# Designing a minibinder against a Kryptobacter tengchongensis glycosyltransferase

The chemical problem at this site was to cover greasy and aromatic side chains while accommodating the charges scattered among them. Burying hydrocarbon is generally favorable, but burying a charge costs energy unless it finds a partner. The target was a group 1 glycosyl transferase from Kryptobacter tengchongensis, possibly one domain of a larger protein, and the binder was a helical chain of 65 residues. All structures and outcomes here were predicted by computer, and none was measured in an experiment.

Target sequence: MSRFSPGKGHEELFKAFKILAGEFENVRLLIIGEPTVGELDYFKKLRKLQDELGIGDKTIWAGFRRDVYDVLCGVDIFVAPSHAEAFGLSLVEAMSTQLPVVATRNAGFLDIISDGENGLFFEKGDYNDLAEKIKLLMENKELAKRLGEKARETVCEKFSFEKYISEIESLYFELKQTEVRNVQHSKS

Starting binder: HLSRRFLEKMVALLDVYAEGRSEEEFYEAEEEVLSEENIAQYSLEERVIARLLIFHLRRKIAERQ

This is the structural model for those sequences.
Amino acid sequence: MSRFSPGKGHEELFKAFKILAGEFENVRLLIIGEPTVGELDYFKKLRKLQDELGIGDKTIWAGFRRDVYDVLCGVDIFVAPSHAEAFGLSLVEAMSTQLPVVATRNAGFLDIISDGENGLFFEKGDYNDLAEKIKLLMENKELAKRLGEKARETVCEKFSFEKYISEIESLYFELKQTEVRNVQHSKS
Amino acid sequence: HLSRRFLEKMVALLDVYAEGRSEEEFYEAEEEVLSEENIAQYSLEERVIARLLIFHLRRKIAERQ
């Protein structure tokens, strides 16, 4: 699965998926997101490419989804096929849900992914390499699980999750104390 | 970094968990917190922290069984 992004490597993903669809009967490609006004021509171009490659019966265009966690629970592998969007946003969100990720080797993702430890890189433009990395994860569930766990650990550390969960808990306790006081004063 | 409004939404999620509510009730709170309108107002850090917290709490709810 990958985030919808104009001109950002969906062609490589579609070509890699064509290879995988020829090798695996039960593989599906899920595209999440809606095009903005400036993305409509790119969206149509991708639809045409899907048809030309003959993968339309195995591709699901989900549009914008409010239930992203439910959708991601049905996804096995996240693919970030080219550009880091603003600081690799979709990549870090997938990593935070413990999904194993395959990403284009580029400067934005090099700050987040250590190849083979918390995710896998494929070489830019090389859809055969991308297909091989996806296949590796499909065939090795232990590796996929380990990469997903390390991916979440990386994001937890990078975003200081332990600190922020402590702050959220402190605010929760503070608000509960205030609520108890207000109820007592209003009843007296 | 994290806005007071965002923190209060995270506290609301924590409250649903702390009250011992069902997994379905947590999903409903999650959908509200991650609504399109709310997500549009969150910074990158806020979106990541929200997803990390949700994963953490879902796992804890599942462990209650």

At the start, the binder's first helix lay against the target's Ile168, Leu171 and Tyr172. Its fourth helix ran across the hydrophobic surface around Phe159 and Phe161, reaching Tyr69 and the acidic Asp70 and Glu93. Each trial mutated the running best, initially this starting binder. Residues numbered above 65 always belong to the target.

Trial 1. Mutating leucine 53 to tyrosine and arginine 58 to methionine, both in the fourth helix, greatly improved predicted binding. Tyr53 kept the leucine's contacts with the target's Phe161 and Ile165 and also reached Ile168. Met58 stayed against Tyr69 but gave up the salt bridge to Asp70, while the binder's Glu24 gained one to Arg66. Broader nonpolar coverage plausibly helped, though this trial could not divide the credit. The pair became the running best.

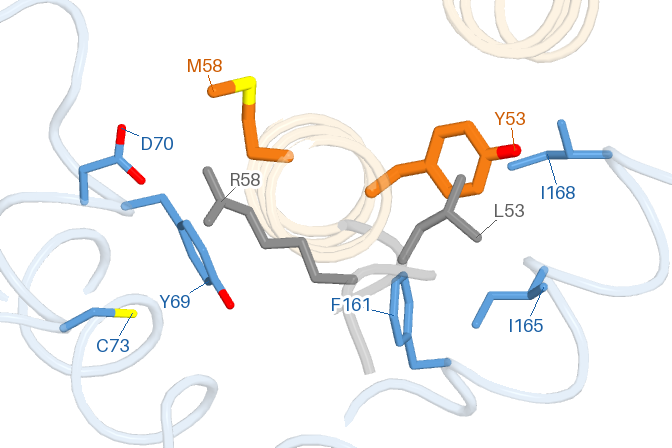
Leucine 53 to tyrosine and arginine 58 to methionine near the target's Tyr69, Asp70, Phe161, Ile165 and Ile168, with old side chains gray, new ones orange and target residues blue. These views use one predicted model apiece and draw its polar contacts as dashes; only those that persist from model to model count as bonds in the text.

Trial 2. With leucine 2 to isoleucine in the opening loop and valine 11 to isoleucine in the first helix, the modelled interaction got weaker. Ile2 still met the target's Tyr164. Ile11 kept Leu171 and Tyr172 but lost Ile168, so the larger side chain may have fitted less well. Neither mutation was kept.

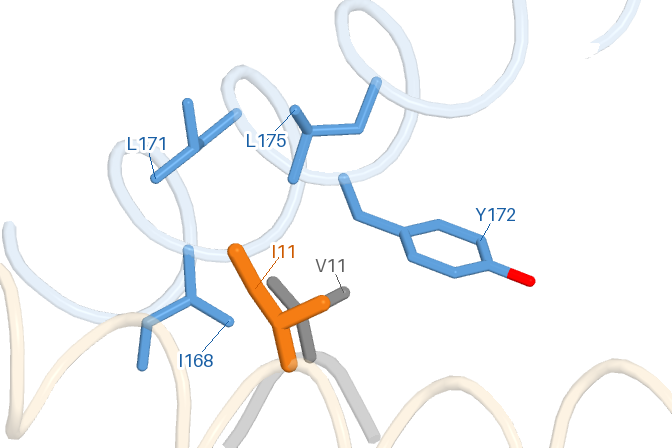
Valine 11 to isoleucine beside the target's Ile168, Leu171 and Tyr172.

Trial 3. Glutamate 31 to aspartate in the second helix and leucine 52 to methionine in the fourth left predicted binding essentially unchanged. The shorter acid preserved the salt bridge to the target's Arg66. Met52 added Val92, Cys156 and Phe159 to the leucine's Val155 and Phe161, but the wider reach brought no net gain, and the running best stood.

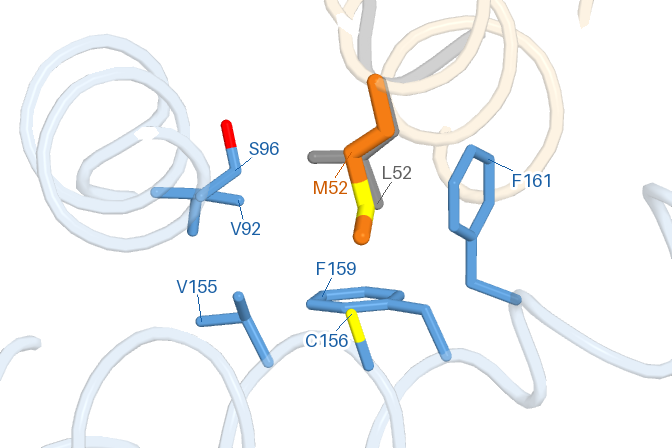
Leucine 52 to methionine among the target's Val92, Val155, Cys156, Phe159 and Phe161.

Trial 4. A design combining alanine 18 to isoleucine, glutamate 19 to alanine and glutamate 24 to lysine underperformed in silico. Ile18, in the first helix, settled against the target's Tyr172, which alanine had only grazed. However, the salt bridges from Glu19 to Lys176 and from Glu24 to Arg66 vanished, probably outweighing that contact. The design was dropped.

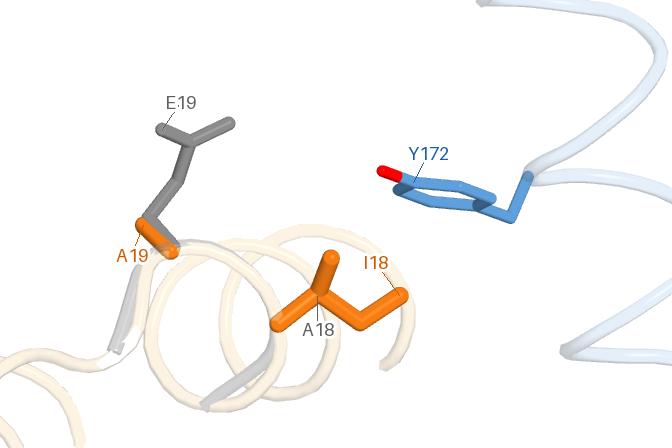
Alanine 18 to isoleucine and glutamate 19 to alanine near the target's Tyr172, with the old binder laid onto the new pose.

Trial 5. Tyrosine 27 to aspartate, alone in the second helix, reduced predicted binding. The ring had rested against the target's Arg66 and Asp67, whereas the aspartate put negative charge near Asp70. The binder's Glu24 and Glu31 also lost their bridges to Arg66, suggesting that the ring helped hold this edge in place. Tyrosine stayed.

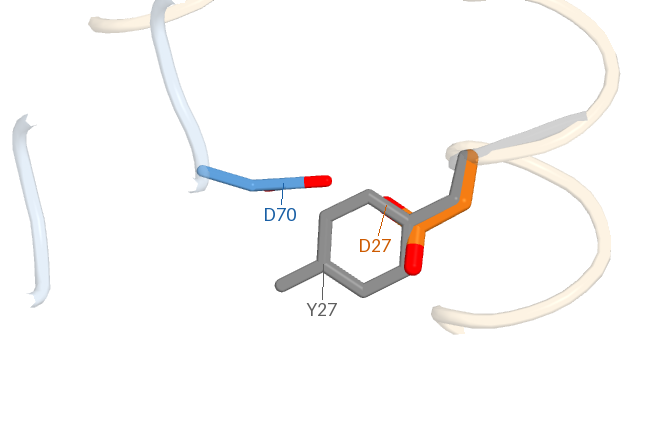
Tyrosine 27 to aspartate near the target's Asp70, with the old binder laid onto the new pose.

Trial 6. After glutamate 8 to phenylalanine, glutamate 30 to glutamine and isoleucine 49 to tryptophan, the modelled interaction got weaker. Phe8 found the target's Leu175, and Gln30 brushed Arg66. Trp49, in the fourth helix, hydrogen-bonded to the backbone of Phe159 and spread onto Phe161, Ile165 and Ile168. Meanwhile the binder's Glu45 lost its hydrogen bond to Tyr164 and Arg4 left Leu171, so the big ring may have displaced useful contacts. The set was discarded.

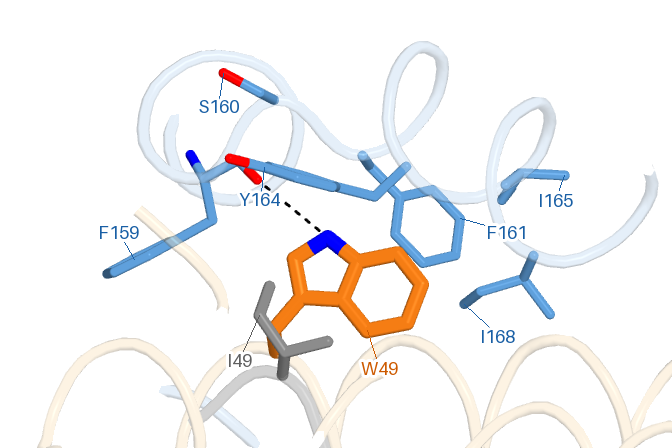
Isoleucine 49 to tryptophan among the target's Phe159, Phe161, Tyr164, Ile165 and Ile168.

Trial 7. Glutamate 30 to leucine, glutamate 31 to aspartate and arginine 51 to glutamate sharply reduced predicted binding. Leu30 gained the target's Tyr69, but the binder's Asp31, Glu24 and Tyr27 all loosened from Arg66. In the fourth helix, Arg51's salt bridge to Glu93 gave way to two acids side by side. That repulsion was a likely cause, though it was not isolated. Nothing carried forward.

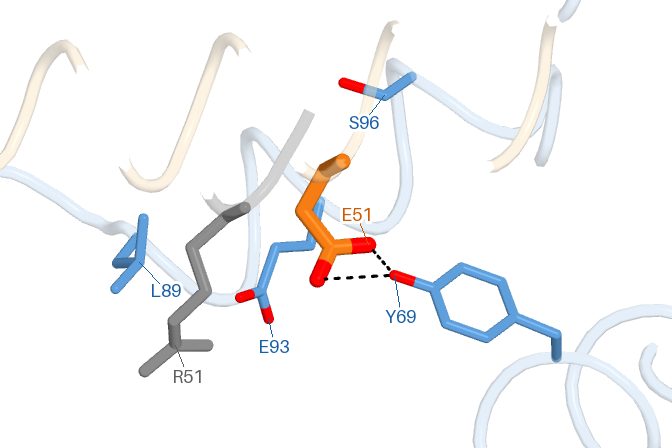
Arginine 51 to glutamate near the target's Tyr69, Leu89 and Glu93.

Trial 8. Phenylalanine 55 to methionine, alone in the fourth helix, improved predicted binding. Met55 kept the target's Val68 and Tyr69 but let go of Leu72, Glu93 and Thr97, while the binder's Val48 gained Leu89. The contacts did not readily explain the gain; perhaps a flexible chain let the helix seat better than a rigid ring did. This became the running best.

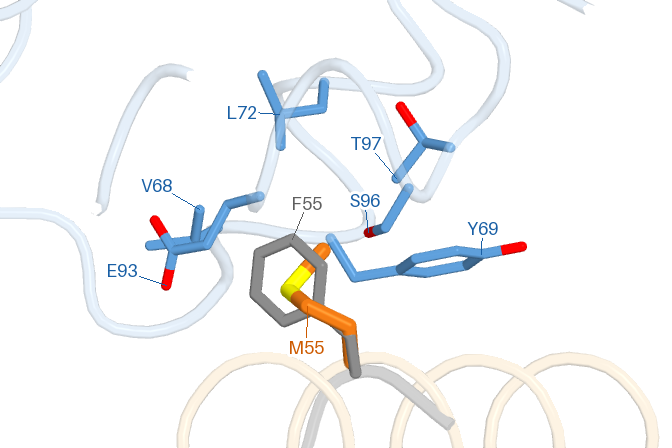
Phenylalanine 55 to methionine near the target's Val68, Tyr69, Leu72, Glu93 and Thr97.

Trial 9. Returning methionine 58 to arginine made the modelled interaction weaker. Both side chains lay against the target's Tyr69, and the arginine did not recover its original bridge to Asp70. An unpaired charge presumably suited this aromatic surface less well. Methionine stayed, now with support from a single mutation.

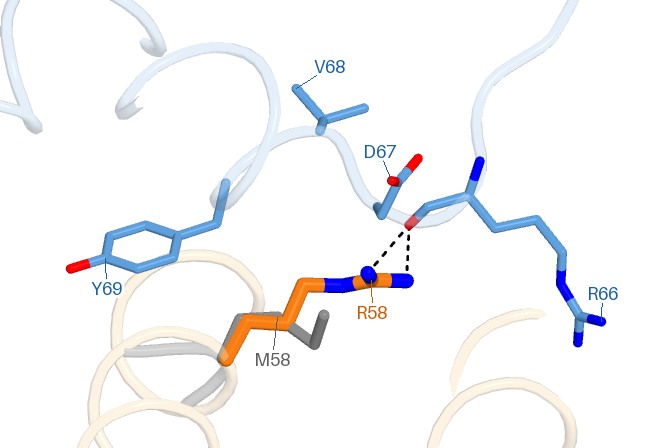
Methionine 58 to arginine near the target's Arg66, Asp67, Val68 and Tyr69.

Trial 10. The combination of glutamate 8 to glutamine, glutamate 24 to phenylalanine and arginine 51 to lysine underperformed in silico. Position 8 remained marginal, and Phe24 forfeited the bridge to the target's Arg66. Lys51 still paired with Glu93, but lost Leu89 and came near the like charge of the target's Arg3. Either loss could have mattered, and the running best stood.

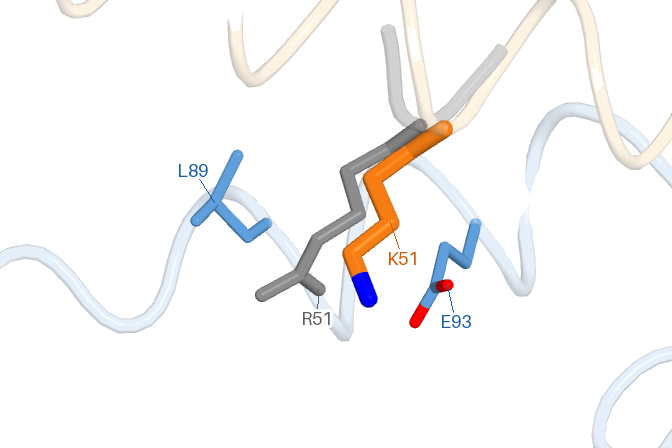
Arginine 51 to lysine beside the target's Leu89 and Glu93.

Trial 11. Predicted binding was reduced by tyrosine 27 to aspartate together with leucine 52 to methionine. Met52 added the target's Cys156, but Asp27 scarcely reached Arg66, and the binder's Glu24 again lost its bridge. The aspartate, already unfavorable alone, was the likelier cause. Both were set aside.

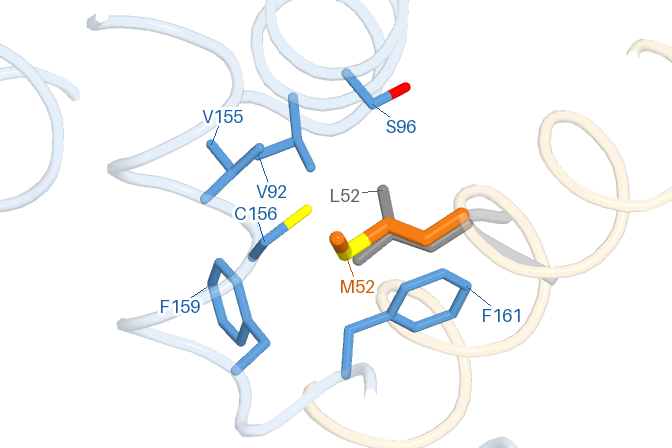
Leucine 52 to methionine near the target's Val92, Val155, Cys156, Phe159 and Phe161.

Trial 12. Arginine 47 to lysine, in the fourth helix, left predicted binding about the same. Arginine had only skimmed the target's Leu89, and lysine made no lasting contact, so little appeared to be at stake. Arginine remained.

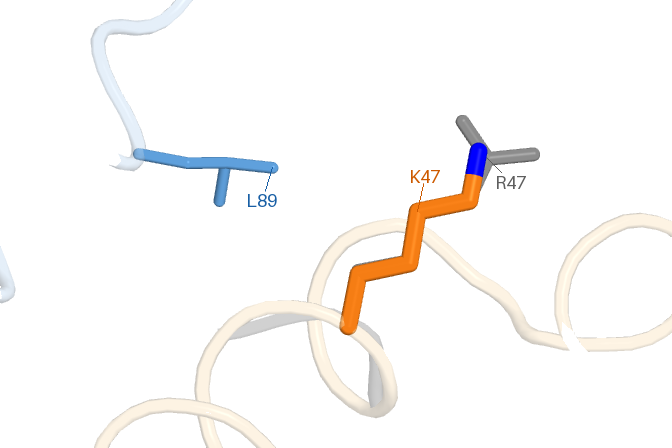
Arginine 47 to lysine near the target's Leu89.

Trial 13. With leucine 7 to lysine, isoleucine 49 to phenylalanine and methionine 58 to arginine, the modelled interaction got much weaker. Lys7 paired with the target's Glu167, and Arg58 traded Tyr69 for a hydrogen bond to the backbone of Arg66. Phe49 left Phe159 and reached Phe161, Ile165 and Ile168, while the binder's Arg4 and Val11 lost Leu171 and Ile168, respectively. Crowding by the ring may have compounded the cost of Arg58. All were dropped.

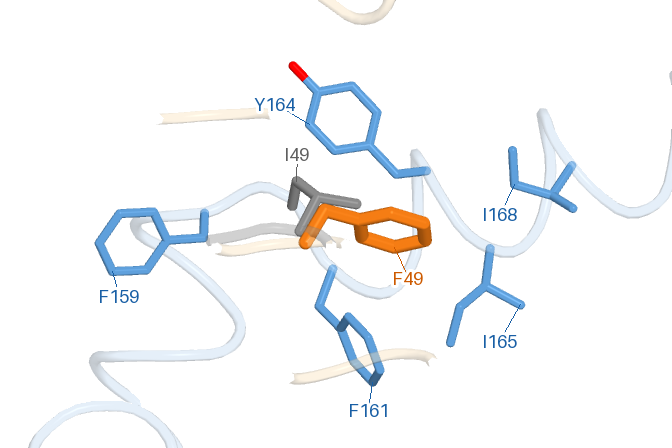
Isoleucine 49 to phenylalanine among the target's Phe159, Phe161, Tyr164, Ile165 and Ile168.

Trial 14. Leucine 14 to methionine, glutamate 24 to lysine and methionine 58 to phenylalanine reduced predicted binding. Met14, in the first helix, extended to the target's Phe173, and Phe58 kept Tyr69. The evident loss was again the bridge to Arg66, a positive residue that lysine could not complement. That made position 24 a suspect, and the design was not kept.

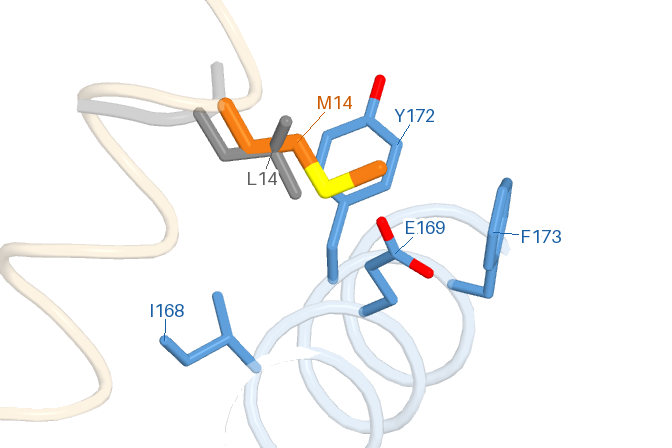
Leucine 14 to methionine beside the target's Glu169, Tyr172 and Phe173.

Trial 15. A design with leucine 14 to arginine, glutamate 45 to lysine and histidine 56 to serine underperformed in silico by a wide margin. Arg14 gained a salt bridge to the target's Glu169. In the fourth helix, however, Lys45 lost the hydrogen bond to Tyr164, and little Ser56 largely uncovered Phe161 and Ile165. Nonpolar contacts from the binder's Val11, Val48 and Leu52 also thinned, probably costing more than the bridge repaid. The running best stood.

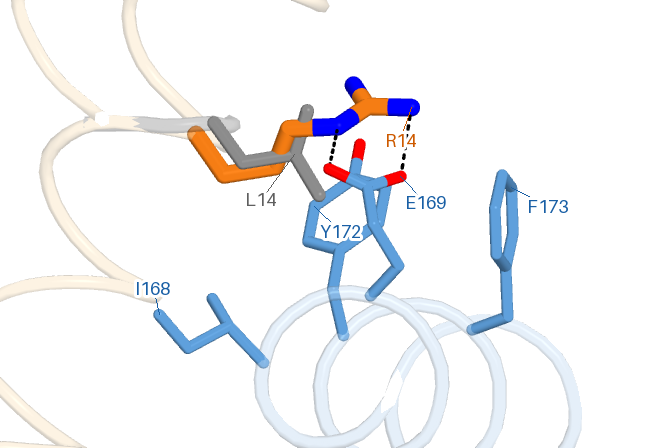
Leucine 14 to arginine near the target's Ile168, Glu169 and Tyr172.

Trial 16. Alanine 18 to methionine, leucine 52 to methionine and alanine 62 to lysine outperformed the running best in silico. Met18 lay against the target's Tyr172, and Met52 added Ser96 and Cys156. Lys62, late in the fourth helix, leaned on Tyr69 and formed a salt bridge to Asp70. Since Met52 had brought no gain in earlier combinations, the other two may have mattered more, but none was isolated. All three were kept.

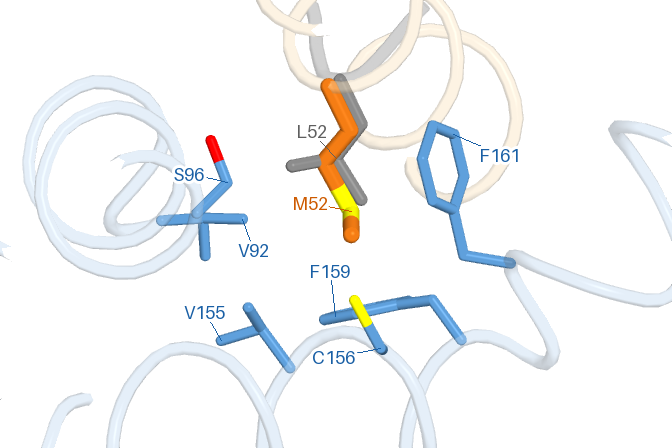
Leucine 52 to methionine among the target's Val92, Ser96, Val155, Cys156, Phe159 and Phe161.

That design was the overall best, carrying Met18, Met52, Tyr53, Met55, Met58 and Lys62. Its predicted binding was greatly improved over the start, and its interface was modelled with confidence.

Final binder: HLSRRFLEKMVALLDVYMEGRSEEEFYEAEEEVLSEENIAQYSLEERVIARMYIMHLMRKIKERQ

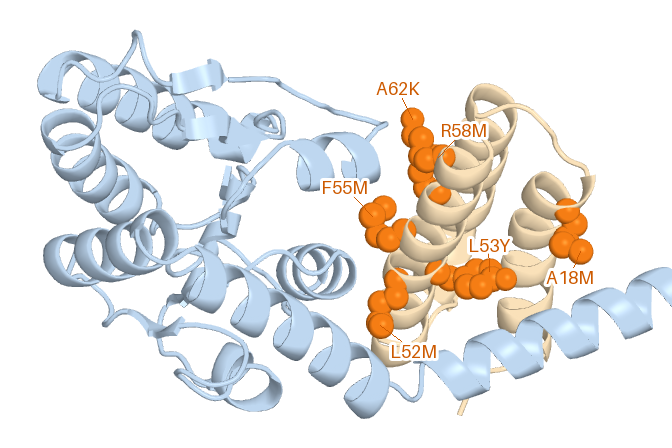
The whole final complex, with the target pale blue, the binder pale orange and side chains that differ from the start as orange spheres.

The predictions favored a nonpolar core edged with matched charges. The binder's Val48, Ile49, Met52, Tyr53 and His56 covered the target's surface around Phe159, Phe161 and Ile165, while Val11, Leu14 and Met18 covered the stretch from Ile168 to Tyr172. Beside Tyr69, single mutations favored methionine over phenylalanine at 55 and over arginine at 58, and against Arg66 and Asp67 they favored tyrosine over aspartate at 27. With less certainty, the predictions favored acids at 19 and 24 facing Lys176 and Arg66, glutamate at 45 for Tyr164, arginine at 51 facing Glu93, and lysine at 62 facing Asp70. Judging from combined mutations, the things to avoid were aromatic bulk at 49, a small residue at 56, an acid opposite Glu93, and new contacts bought by surrendering established ones.